Client: The target is FAD assembly factor SdhE from Pseudomonadota: MVEDVELNRLFWHSRRGMLELDVLLVPFTKEVYATLNEVDRALYVRLLTCEDQDMFGWFMERSESEDPELQRMVRMILDRVQPK

The starting minibinder is: SKTAALLAVMAQMRALVESRAYRLYPEFSRLHRISSELIAALVREYGENDKDVLALLDRYYDLALRFVKGYREWRRREAAANGGPPHQ

Predicted complex (target, then binder):
């Protein structure tokens, strides 16, 4: 079960101050995080510890994470908002 | 105060959203960053779980999401009207 305090903390950490990141991460935190299994929740929390410039490159598809698990999470977030 | 400054900047963001001023994306992006810095200062002062700070953060995100959604729709309509590809 995901508590409101945990979500508030993640909501704050999803705020990067970059418009392009915030519009991807914030809705994912609000709408998807609670539906993830324990492994993917931990993975998302780890993604949020990454540097903004690294994430910007990954989410704008200018580079990929060298960590396959982080890249898997990036792909999951992008698949949610990209047309199929 | 920091709260008053944040509300003033968010009012400018809201004006851009409501007037559909999507060609001013760089200005909206700048206001968004300023708002983010003010929110960070409020969180440092009142904490991550302060009800009033969380409400301001939620309003801030709503403005950002509305602007970007409208911007993307506007860009699609502009591309369709001009007949040009969105990618070179």
């Amino acid at each position: 079960m995901v508590e409101d305090v945990e979500l508030n903390r993640l909501f704050w950490h999803s705020r990067r101050g970059m418009l392009e990141l915030d519009v991807l991460l914030v809705p994912f935190t609000k709408e998807v995080y609670a539906t993830l299994n324990e492994v993917d929740r931990a993975l998302y929390v780890r993604l949020l510890t990454c540097e903004d410039q690294d994430m910007f490159g990954w989410f704008m598809e200018r580079s990929e994470s060298e960590d396959p698990e982080l890249q898997r999470m990036v792909r999951m977030i992008l698949d949610r908002v990209q047309p199929k | 105060s920091k709260t008053a400054a944040l509300l003033a900047v968010m009012a400018q963001m809201r004006a851009l959203v409501e007037s559909r001023a999507y060609r001013l994306y760089p200005e909206f992006s700048r206001l968004h960053r300023i708002s983010s810095e003010l929110i960070a200062a409020l969180v440092r002062e009142y904490g991550e779980n302060d009800k009033d700070v969380l409400a301001l953060l939620d309003r801030y995100y709503d403005l950002a999401l509305r602007f970007v959604k409208g911007y993307r729709e506007w860009r699609r309509r502009e591309a369709a009207a001009n007949g040009g590809p969105p990618h070179q």

Consultant: All structures and binding effects here are computed predictions, not measurements.

Client: Does the L57D variant bind the target less well than the starting design?

Consultant: No, it is predicted to bind just as well. On binder helix 3, L57 rests against the target's F11, W12 and R15. Aspartate keeps both aromatic contacts and forms a salt bridge with R15, perhaps gaining about as much from the charge pair as it loses in hydrophobic surface. The start remains the incumbent.

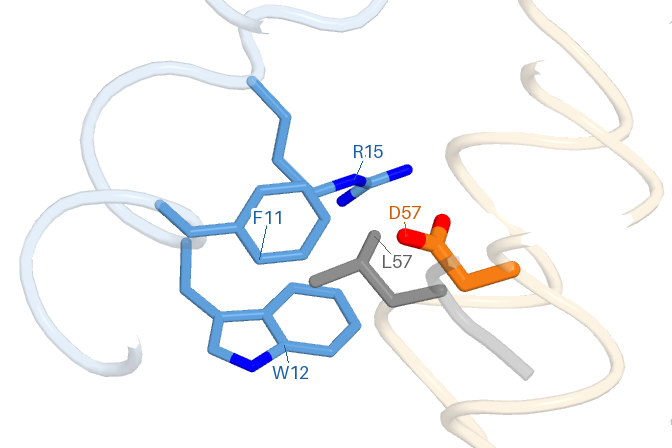
L57D beside target F11, W12 and R15, with the old side chain gray, the new one orange and target residues blue. These views use one predicted model apiece and draw its polar contacts as dashes; the discussion ignores those that don't recur across predictions.

Client: Does Y61M make the association less stable?

Consultant: No, the modelled association becomes far more stable. The helix 3 tyrosine touches target F11, R15 and V26 and hydrogen-bonds to the backbone of the first two. Methionine gives up those bonds and lies against target D22 and V26, while binder Y60 gains contact with R15. A slimmer, flexible chain may fit here more easily than a rigid ring. This candidate becomes the incumbent.

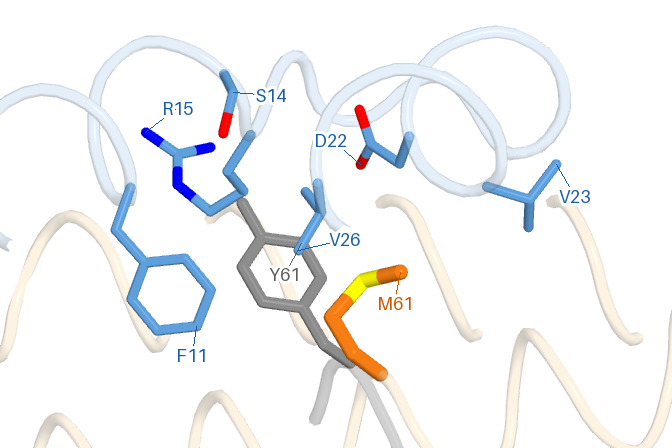
Y61M among target F11, R15, D22 and V26.

Client: Is M61R+L65V likely to gain or lose affinity?

Consultant: It is likely to lose a great deal. Arginine keeps target V26 but trades D22 for K30, another positive side chain. Further along helix 3, the shorter valine reaches target V23 but no longer P27. Either charge repulsion or thinner hydrophobic contact could be responsible, and neither edit is kept.

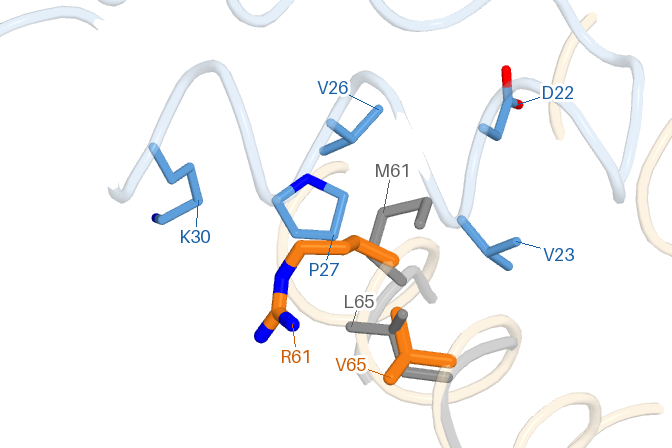
M61R+L65V with target D22, V23, V26, P27 and K30.

Client: Is the binder worse than the incumbent after E48F?

Consultant: No, predicted binding is about the same. In the binder's loop, E48 already meets target R9 and W12, and phenylalanine adds N8. The extra hydrophobic bulk seems to offer little here, so the incumbent stays.

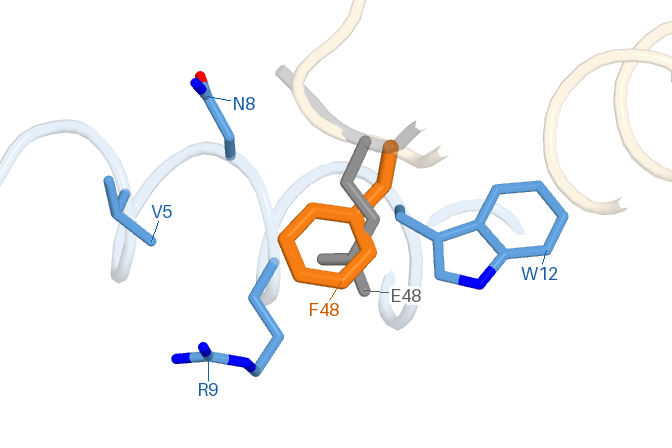
E48F near target N8, R9 and W12.

Client: Does the Y25A variant bind less well than the incumbent?

Consultant: Yes, it is expected to bind less well. From binder helix 2, Y25 covers target L19 and hydrogen-bonds to E20, whereas alanine makes no lasting contact. Tyrosine probably suits this spot because it serves a hydrophobic neighbour with its ring and an acidic one with its hydroxyl. Y25 stays.

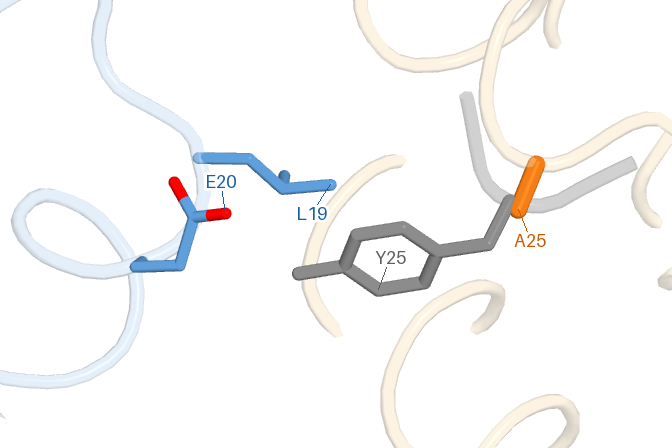
Y25A opposite target L19 and E20.

Client: Does H32A+M61F destabilize the association?

Consultant: Yes, the computed association is less stable. On helix 2, H32 touches target G17, L19 and D22 and hydrogen-bonds to D22; alanine retains only L19. Phenylalanine at 61 adds target F11 and R15 to methionine's contacts, while binder N49 loses its hydrogen bond to target N8. Removing the histidine is a plausible cause, but so is putting a ring back at 61. Both edits are dropped.

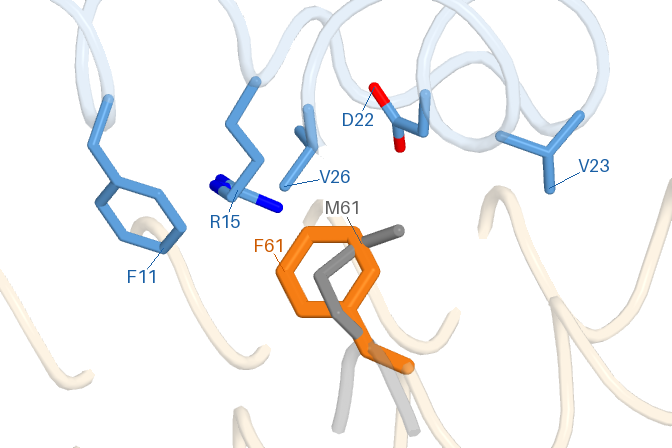
M61F among target F11, R15, D22 and V26.

Client: Assess whether S36L is likely to gain or lose affinity.

Consultant: A large loss is predicted. The helix 2 serine hydrogen-bonds to target R15, and leucine merely leans on it. Binder E48, L54 and L57 also lose contact with target R9, N8 and R15, respectively. That suggests leucine is too bulky and nudges the surfaces apart. The serine is retained.

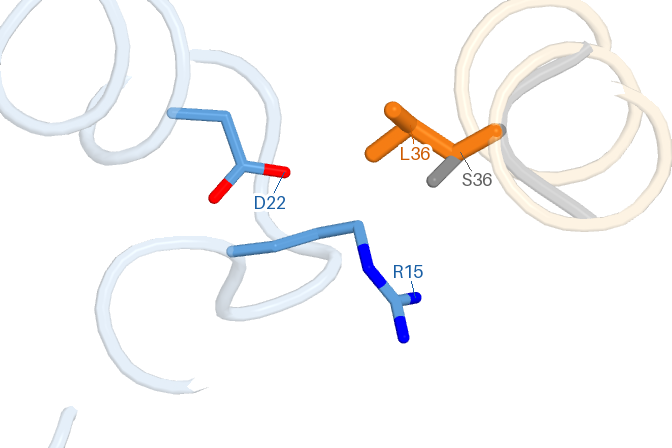
S36L beside target R15 and D22, with the old binder laid onto the new pose.

Client: Does L54V+Y60D make this a worse binder?

Consultant: No, it is modelled to bind about the same. Both edits lie on helix 3: valine loses leucine's contact with target N8, and aspartate replaces tyrosine's contact with target R15 by a salt bridge. The effects may cancel, or both may be small. The incumbent is unchanged.

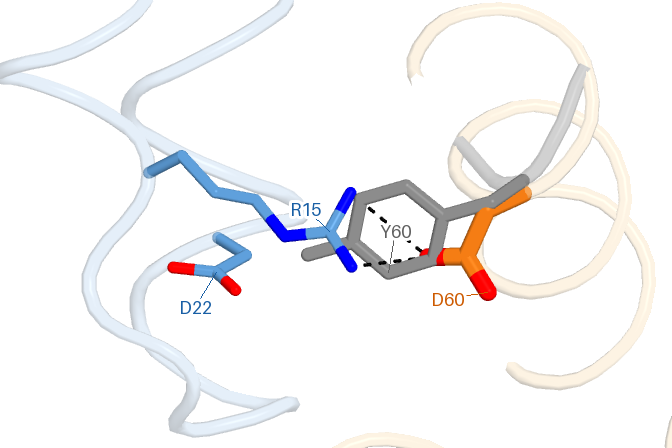
Y60D with target R15 and D22.

Client: Does the S36A variant bind less well?

Consultant: No, just as well, by prediction. Alanine lacks the hydroxyl that bonds to target R15, but it makes a backbone hydrogen bond to that residue and sits against target G17, though a few contacts elsewhere lapse. Set beside the leucine result, this suggests that small size matters more at 36 than the hydroxyl does. The incumbent keeps serine.

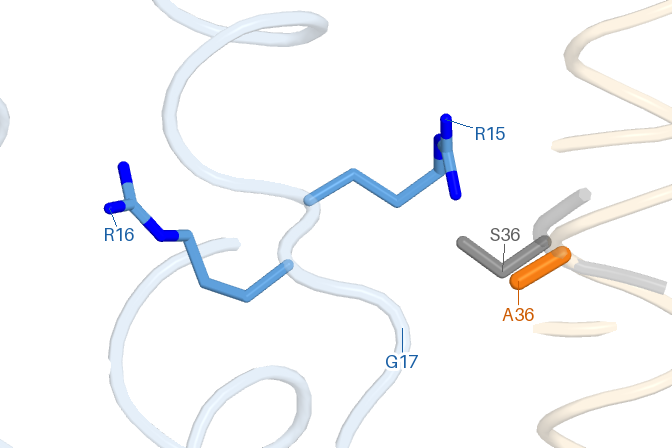
S36A next to target R15, R16 and G17.

Client: Does E48D+Y60V make the association less stable?

Consultant: No, it is predicted to become more stable. The shorter loop aspartate leaves target R9, stays against W12 and forms backbone hydrogen bonds with N8 and W12, although binder N49 loses its bond to N8. Valine at 60 only grazes target R15, where tyrosine lay against it. A better seated loop or more room around R15 could explain the gain, and neither edit is tested alone. Both join Y61M in the new incumbent.

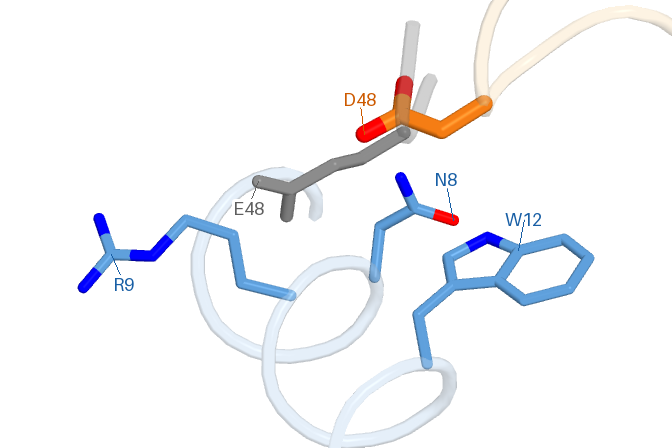
E48D beside target N8, R9 and W12.

Client: Should I expect I39V+V68R to gain or lose affinity?

Consultant: Expect a large loss. In the incumbent, I39 on helix 2 contacts target W12, and V68 on helix 3 contacts target L19 and V23. The candidate cannot be placed reliably on the target, so its contacts are unknown. A long, charged arginine plausibly suits that hydrophobic patch poorly, but trimming I39 may also cost something. Neither edit goes forward.

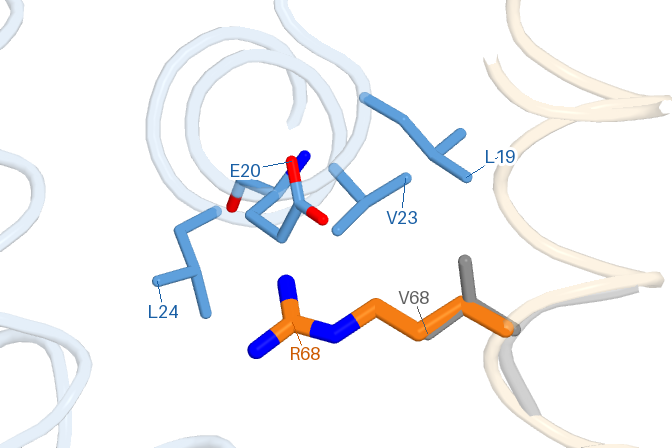
V68R near target L19, E20, V23 and L24, with the variant laid onto the earlier design's pose.

Client: Is this a worse binder after M61G?

Consultant: Yes, its computed binding is far worse. Methionine spans target D22 and V26, while glycine has no side chain and holds no stable contact. It probably leaves a gap and may also loosen helix 3. So methionine's advantage over tyrosine seems to involve filling the space as well as removing the ring. M61 stays.

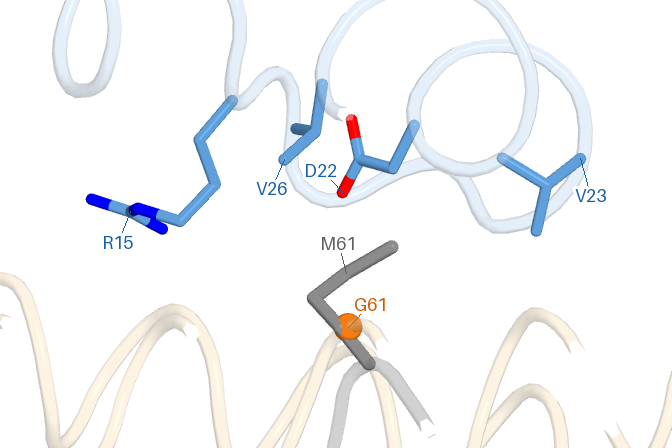
M61G facing target R15, D22, V23 and V26.

Client: On the present incumbent, does the L57D variant bind less well?

Consultant: No, it is predicted to bind far better. Aspartate gives up leucine's contact with target F11, stays against W12 and R15, and forms a salt bridge with R15. Binder S36 now touches target G17, and binder M61 reaches R15. The same bridge brings no gain in the starting design, so the edits at 48, 60 and 61 appear to change its value. Perhaps removing the two tyrosines lets R15 settle against the acid. This candidate becomes the incumbent.

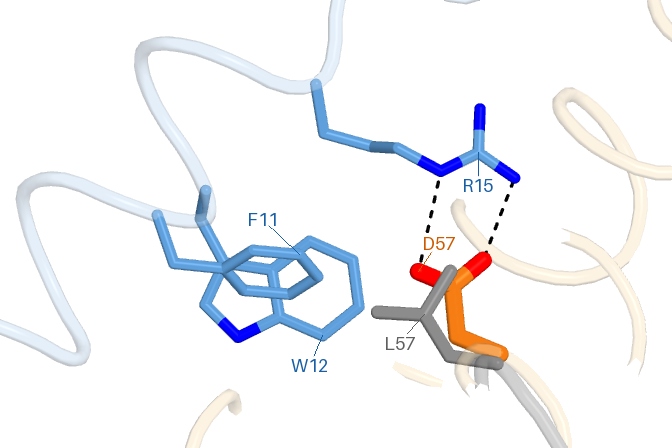
L57D with target F11, W12 and R15.

Client: Is the association less stable with L54F+A64R?

Consultant: Yes, far less stable in the predictions. Phenylalanine keeps leucine's contacts with target F11 and W12 and adds N8. Also on helix 3, A64 just brushes target L19 and V23; arginine lies against L19 and brings a positive charge close to target R15. Binder H32 gains contacts, but S36 and M61 lose their hold on R15. Repulsion is a reasonable explanation, though the larger ring at 54 may contribute. The incumbent stands.

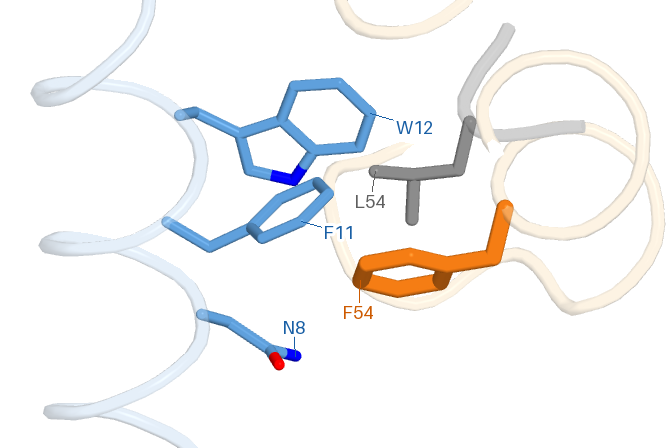
L54F beside target N8, F11 and W12.

Client: Is R72K likely to gain or lose affinity?

Consultant: Likely neither; predicted affinity holds. R72 on binder helix 3 only skims target V23, L24 and V81, and lysine keeps the charge without any persistent contact. The position seems peripheral, and the edit is not adopted.

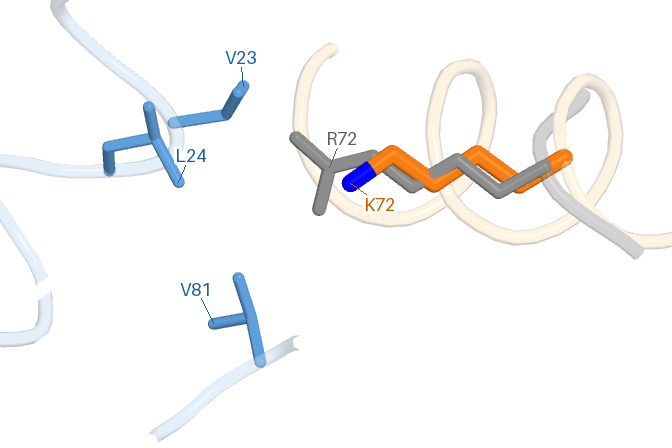
R72K near target V23, L24 and V81.

Client: Does N49Y leave the binder worse than the incumbent?

Consultant: No, it is expected to bind about the same. The loop asparagine hardly reaches target N8, and tyrosine makes fuller contact with it. That added contact apparently counts for little, so N49 remains.

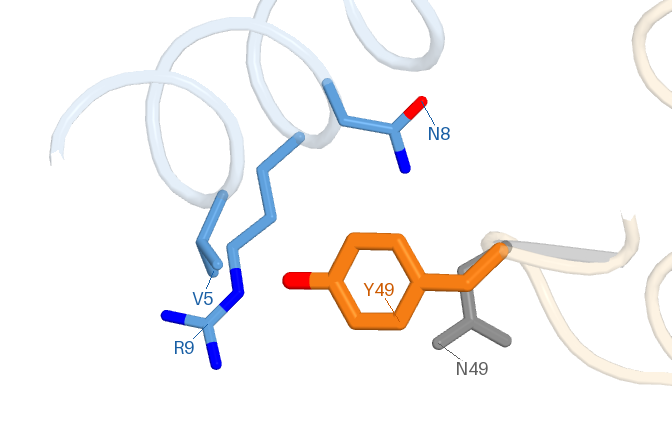
N49Y alongside target V5, N8 and R9.

Client: Which design ranks best overall?

Consultant: The one carrying E48D+L57D+Y60V+Y61M. It is predicted to bind far better than the start, and its interface is modelled with confidence.

Its sequence is: SKTAALLAVMAQMRALVESRAYRLYPEFSRLHRISSELIAALVREYGDNDKDVLALDDRVMDLALRFVKGYREWRRREAAANGGPPHQ

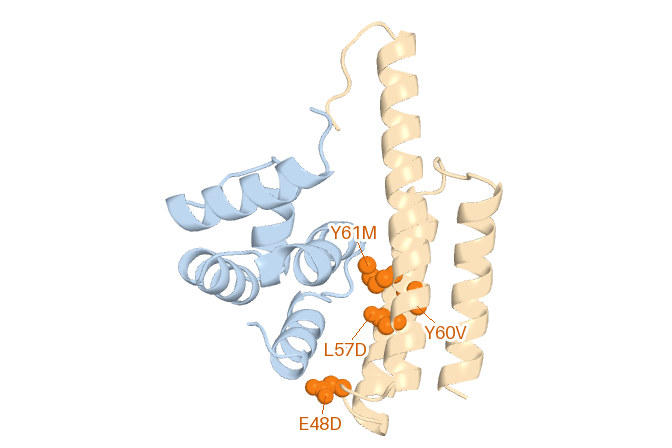
The whole final complex, with the target pale blue, the binder pale orange and the side chains of E48D+L57D+Y60V+Y61M as orange spheres.

Client: What does this target want from a binder?

Consultant: The predictions favor an acidic, uncrowded setting for target R15. That means aspartate at binder position 57, a small serine or alanine at 36, and a flexible methionine at 61 that also covers target D22 and V26. D57 pays off in the company of M61, V60 and the loop's D48, with the separate shares of those last two unresolved.

Around that centre, they favor hydrophobic cover. Binder I39, V43 and L54 surround target W12, while binder Y25, F28, L65 and V68 cover the patch formed by target L19, V23 and P27. Polar links run from binder Y25, H32 and D58 to target E20, D22 and K30, respectively. Of these binder positions, only Y25 is tested alone; the case for the others rests on paired edits or modelled contacts.

The predictions argue against bulk at 36, tyrosine or glycine at 61, and stripping the ring from 25. They also caution against arginine at 61, 64 or 68, although each comes with a second edit. Aromatic rings at loop positions 48 and 49, or lysine at 72, bring no expected gain.